Scientist: The target is a bacterial peptidase C39 domain-containing protein: MTRCRFWRIFDGMDENVFIYQRDDYSCGPACLATVSLIFGKETDYEFFRQLLTPNPESGTRNSQLAAAAAAHLGAVAHGEDIYRGGIAIANIIHEPSEDGHYVVFLDKRDEEIAYYDPYDHEIHIRKQDDIRWVSESGHLEKWSVNFPPLEGADFALWKSLQEKVHRQPKLIHKQPAAQS

The starting minibinder is: MSPEAARELMAILQIGEEGGEEARDEVKAQLEEFFAEHPDWRRIMLEAEGVEDVNADIDPLLRPPR

The two are predicted to dock like this:
Amino acid sequence: MTRCRFWRIFDGMDENVFIYQRDDYSCGPACLATVSLIFGKETDYEFFRQLLTPNPESGTRNSQLAAAAAAHLGAVAHGEDIYRGGIAIANIIHEPSEDGHYVVFLDKRDEEIAYYDPYDHEIHIRKQDDIRWVSESGHLEKWSVNFPPLEGADFALWKSLQEKVHRQPKLIHKQPAAQS
Amino acid sequence: MSPEAARELMAILQIGEEGGEEARDEVKAQLEEFFAEHPDWRRIMLEAEGVEDVNADIDPLLRPPR
């Protein structure tokens, strides 16, 4: 009985927590919805999209993201110059467009960062030094919103997700069919 | 910041998103009142937009022209 409930929750986190952005400018709402689901909260993509009203040309501003995270997800930290692990939403360069893009940092091991990208719905593992950050000014070189473990979060499922991401990141996505 | 204060801030920002350029003066006034009660958030919001001077004008927080 307990094992069955654990597997259902774990399966839900494997498939349902990673939210697609629905267009080229809604990565902010998608990242917030993803974090919401990782921590077992009920706020979804439509809630954050309506809250943020992302601009078709510029998306969501850092200040809007920080305020929304604090208001609805209990974030207690703003951007840091060094990512130390845990869950964060980071503003990095989206290489195809060379514009800023929000992704969800999931964990860091041995100078590699695993992150979810709502644009392609994939987990990426990259060396920290290879990640290109949006440089706003000389003051904040690396901007992110950091989520310390939230009250009520399932730490066992969270830690299991982080370990799974580093071991077999491509198995978190549905495998592409044999490229039919 | 308390969740209630963060929701107040979001409500002010939402006025700007819905009202655009015509709401700019109202949003600025409401942000200034909010920051008078929450000076730590003034710095946080300005830094999120790349502004280092905590005494700078809050115009970077207002949605720029498209």

Colleague: All structures and outcomes here are computer predictions rather than measurements, with binding judged by a model's score for the interface.

Scientist: The first variant changes R to I at position 7 and Q to R at position 14, both in the binder's first helix. R7 only grazes target A71 and H72, and Q14 grazes Q50, L51 and T53. How does it fare?

Colleague: It is superior by the score and becomes the parent. I7 packs against target H72, R14 hydrogen-bonds to the backbone of target Q50, and binder E52 gains a hydrogen bond to target H139. Firmer contacts at two marginal positions probably help, though neither substitution can take the credit alone.

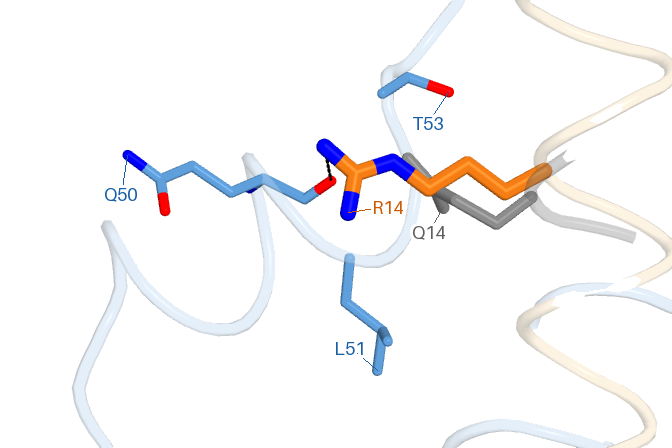
Q to R at binder position 14, with the old side chain gray, the new one orange and target Q50, L51 and T53 blue. The close-ups each come from a single predicted structure, whose polar contacts are dashed; a bond that most other predictions lack is treated as absent in the text.

Scientist: What about P to W at position 60? This binder loop proline makes a backbone hydrogen bond to target R61.

Colleague: By the score it is far inferior, and the model cannot place the binder reliably. Proline restricts its backbone, so it may hold the loop in shape for that bond, whereas tryptophan adds both freedom and bulk.

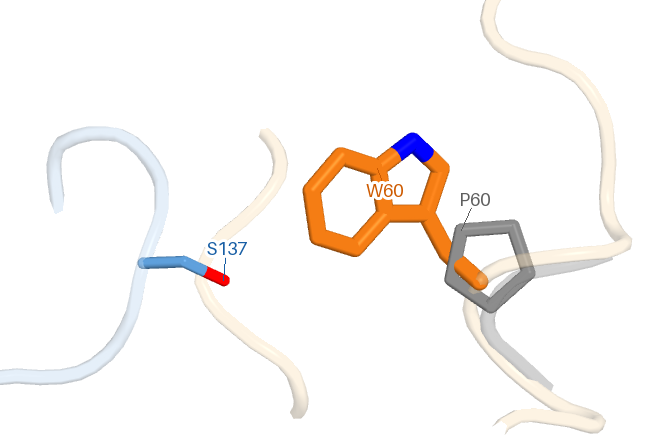
P to W at binder position 60, near target S137.

Scientist: Take E to I at position 49, in the third helix. Binder E49 packs against target R61 and S63, forms a salt bridge with R61, and hydrogen-bonds to both the side chain and backbone of S63.

Colleague: That variant is far inferior by the score, with no dependable binding pose. Isoleucine has no charge, and its side chain cannot accept hydrogen bonds, so it presumably dismantles the whole polar anchor.

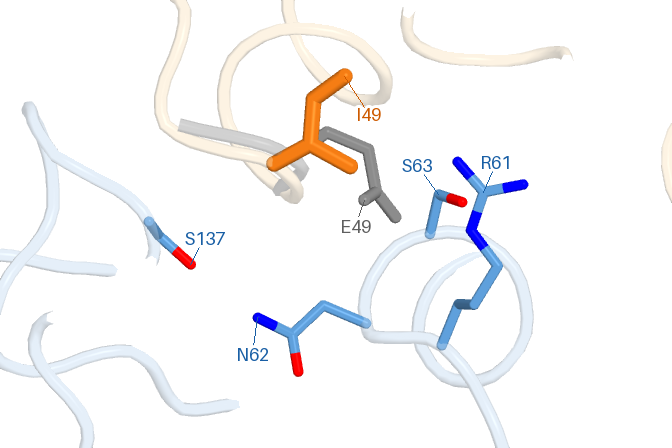
E to I at binder position 49, overlaid on the parent's pose beside target R61, N62 and S63.

Scientist: Suppose we pair P to Y at position 3 with I to Y at position 7. In the first helix, P3 brushes target A71 and I7 rests on target H72.

Colleague: The pair comes out far inferior by the score, and its placement is uncertain. Two large rings may crowd the end of that target helix, but either could be responsible.

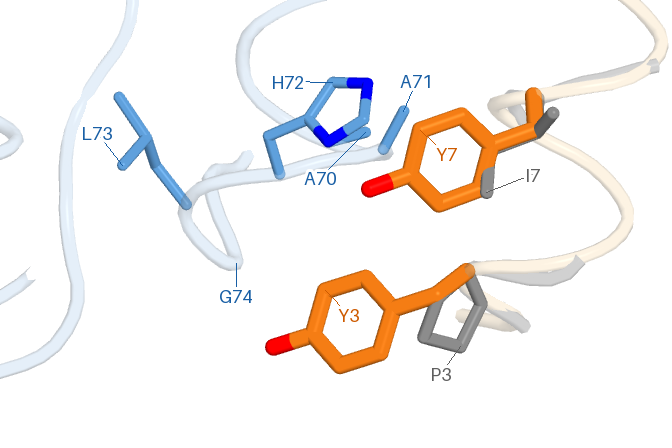
P to Y at binder position 3 and I to Y at position 7, overlaid on the parent's pose near target A70, A71 and H72.

Scientist: And E to Q at position 47? Binder E47, in the third helix, makes only faint contact with target L140 and W143.

Colleague: This one is far superior by the score and is the new parent. Q47 packs against target H139, and binder I44 gains packing on target H78. Glutamine keeps glutamate's approximate shape without its charge, which plausibly lets it settle near the target's acidic E80 and D81.

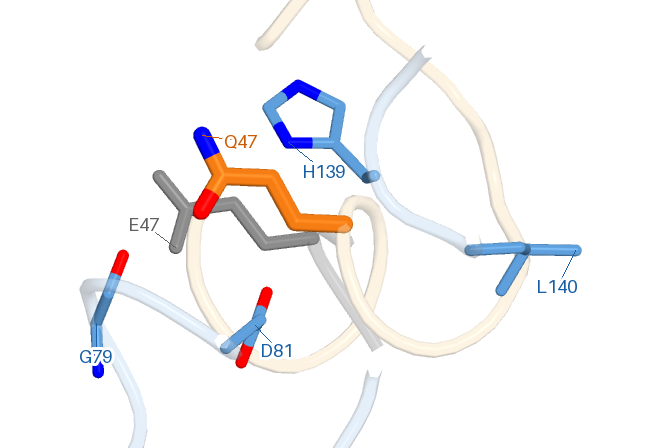
E to Q at binder position 47, with target G79, D81, H139 and L140.

Scientist: Now combine A to L at position 48 with R to Q at position 63. In the third helix, A48 packs against target N62, S63 and W143, and its backbone hydrogen-bonds to N62. Binder R63, in the tail, skims target N55.

Colleague: The score rates it far inferior, and no convincing complex emerges. Alanine already fits closely among three target residues, so leucine may be too large, though the second substitution clouds the cause.

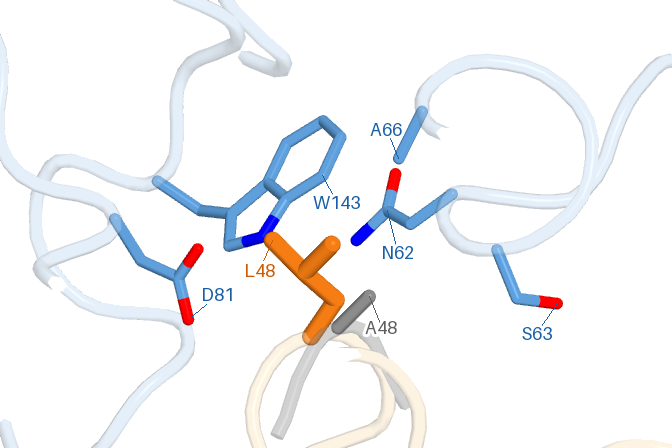
A to L at binder position 48, overlaid on the parent's pose among target N62, S63, A66 and W143.

Scientist: What if A to L at position 48 comes with R to Q at position 66? A48 has those same contacts, and the binder's terminal R66 hydrogen-bonds to target N55.

Colleague: Again far inferior by the score, and again without a trustworthy pose. The shared leucine is the natural suspect, but it is never tested alone, and both variants also remove an arginine from the tail.

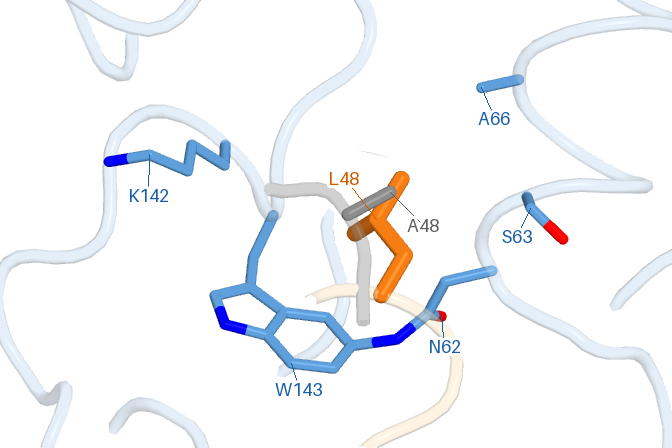
A to L at binder position 48, with target N62, S63, A66, K142 and W143.

Scientist: Consider E to G at position 17. In the first helix, binder E17 hydrogen-bonds to target Q64.

Colleague: It is inferior to the parent by the score. G17 just brushes target T53, and the bond to Q64 is gone. Glycine also tends to destabilize helices, so both effects may contribute.

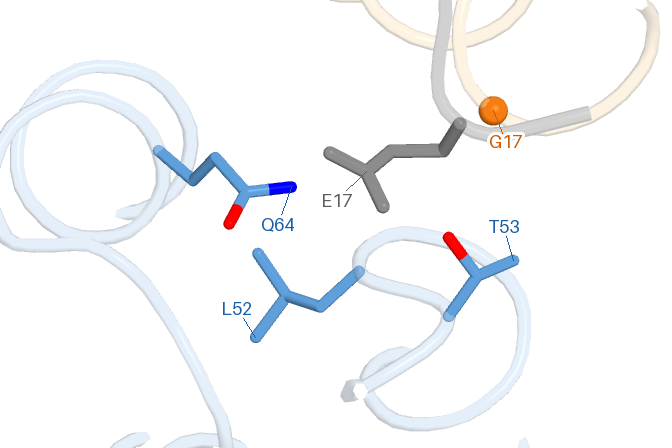
E to G at binder position 17, near target L52, T53 and Q64.

Scientist: How about E to T at position 17 plus G to W at position 50? E17 has its bond to target Q64, while G50, just past the binder's third helix, lightly touches target H139 and L140.

Colleague: Together they are far inferior by the score, leaving the pose unresolved. Threonine may be too short to replace glutamate's bond, and tryptophan may crowd the target or strain a turn suited to glycine. Their effects cannot be separated.

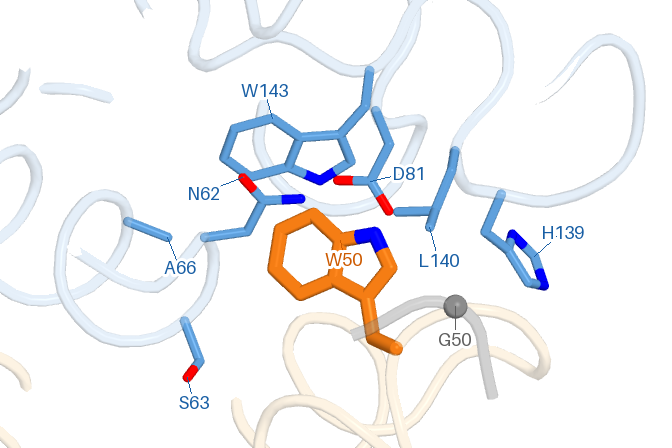
G to W at binder position 50, overlaid on the parent's pose near target N62, H139, L140 and W143.

Scientist: Then there is A to N at position 6. Binder A6, in the first helix, packs against target A70 and A71.

Colleague: The variant is superior by the score and takes over as parent. N6 hydrogen-bonds to target H72 and the backbone of A67, and packs against A71 and H72. The helix's contacts shift too: binder M10 gains target L52 and Q64, and E17 bonds to target N55, while I7 loses target A71, and L9 and M10 lose A67. The small amide's two bonds probably outweigh the lost packing.

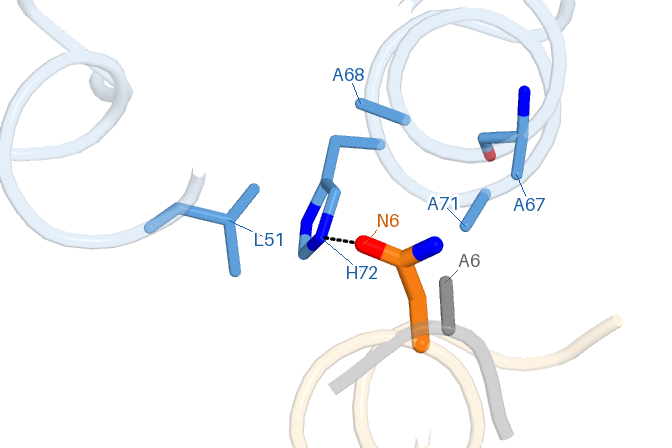
A to N at binder position 6, with the old binder overlaid on the new pose beside target A67, A71 and H72.

Scientist: What does M to L at position 1 do? At the binder's tip, M1 is barely in contact with target A67 and A71.

Colleague: By the score, it is inferior. L1 is equally peripheral, grazing target A70 and A71. Binder W41 trades target A66 and A70 for A71, and A48's backbone bond moves from target N62 to W143. Those shifts may matter, but the contacts at position 1 don't explain the result.

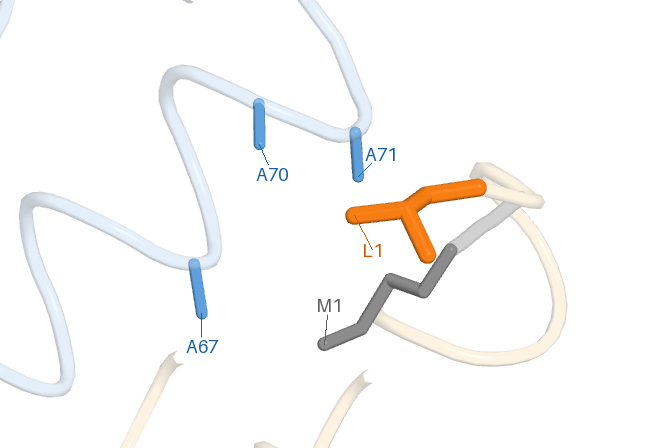
M to L at binder position 1, near target A67, A70 and A71.

Scientist: Take W to F at position 41 with I to P at position 58. From the third helix, W41 lies across target A66, A67, A70 and A77. I58, in the binder's loop, has no consistent target contact.

Colleague: That combination proves far inferior by the score, with no reliable placement. Phenylalanine would cover less of the flat alanine patch, and proline could distort the loop leading to target R61. Either or both may be at fault.

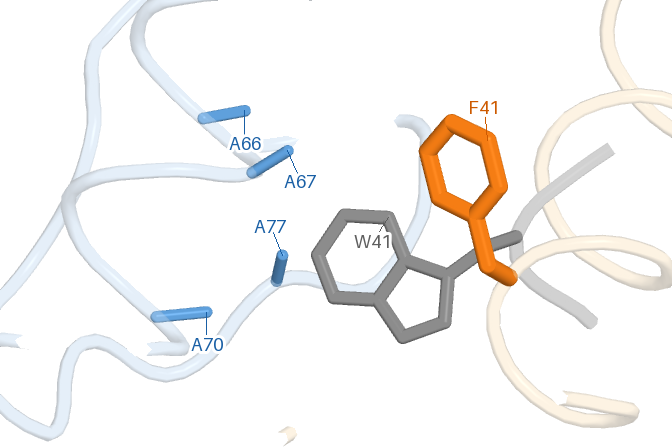
W to F at binder position 41, overlaid on the parent's pose against target A66, A67, A70 and A77.

Scientist: And N to D at position 55? The binder's own N55 sits in a loop with no lasting hold on the target.

Colleague: The result is inferior by the score. D55 makes no stable contact either. Binder I44 gains packing and a backbone bond with target H78, and R63 bonds to the backbone of target G59. However, binder W41 loses target A66, and A48 loses its bond to N62 and packing on W143. The added charge may act indirectly through the loop.

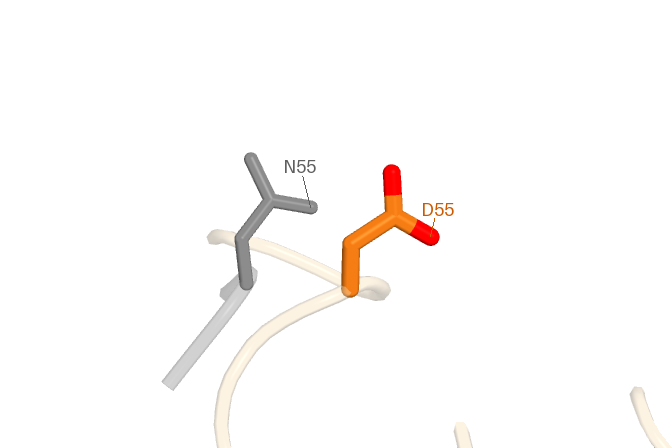
N to D at binder position 55, with no target residue close enough to draw.

Scientist: What about Q to F at position 47? Binder Q47 packs against target G79 and H139.

Colleague: Far inferior by the score, and the model finds no secure pose. Since glutamine beats both glutamate and phenylalanine, this site seems to prefer a neutral, flexible polar side chain to an acid or a bulky ring.

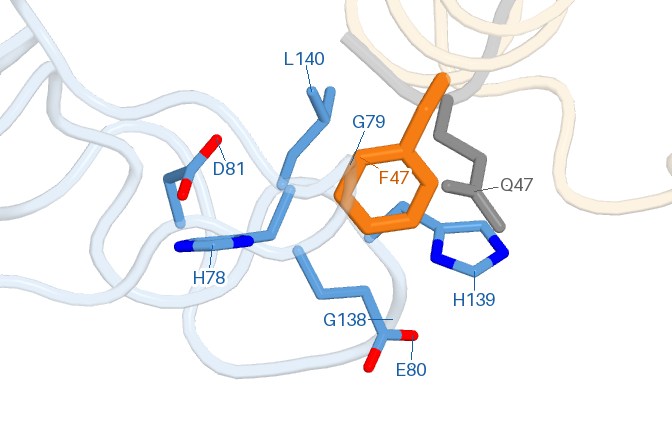
Q to F at binder position 47, overlaid on the parent's pose near target G79, E80, D81 and H139.

Scientist: Consider L to M at position 61. In the binder's loop, L61 makes a backbone hydrogen bond to target R61.

Colleague: The score puts it far below the parent. M61 only grazes target R61, and binder W41 loses target A66, although a close approach of like charges between binder R63 and target R61 also disappears. Leucine's branched side chain may help position the backbone for its bond.

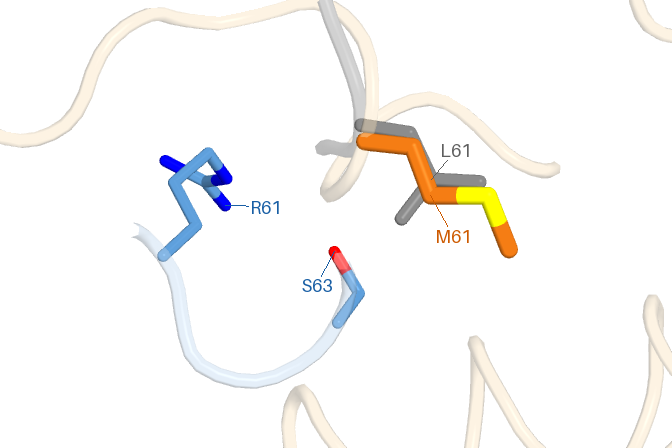
L to M at binder position 61, beside target R61 and S63.

Scientist: Which design is best overall?

Colleague: The one carrying A to N at position 6, R to I at position 7, Q to R at position 14 and E to Q at position 47. It is far superior to the start by the score, and its interface is predicted with confidence.

Its sequence is: MSPEANIELMAILRIGEEGGEEARDEVKAQLEEFFAEHPDWRRIMLQAEGVEDVNADIDPLLRPPR

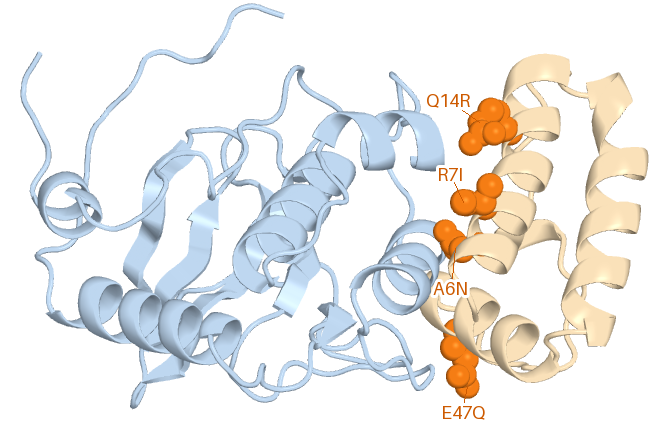
The final complex, with the target pale blue, the binder pale orange and side chains that differ from the start as orange spheres.

Scientist: So what does this target want from a binder?

Colleague: On the binder's first helix, the predictions favor a small amide at 6 for target A67 and H72, methionine at 10 against L51 and L52, and long polar side chains at 14 and 17. R14 reaches target T53 and the Q50 and L51 backbone, and E17 reaches target N55.

On the third helix, they favor glutamine at 47 against target G79 and H139, and glutamate at 49 for target R61 and S63. Tryptophan at 41 over the alanine patch and alanine at 48 look worth keeping, though both are only changed in pairs. In the loop, they favor P60 and L61, whose backbones join that of L62 in bonding to target R61.

They disfavor an acid or bulky ring at 47, swapping the acid at 49 for a hydrophobe, glycine at 17 and tryptophan at 60. Even mild changes at binder positions 1, 55 and 61 weaken predicted binding, so a conservative substitution is not necessarily a harmless one.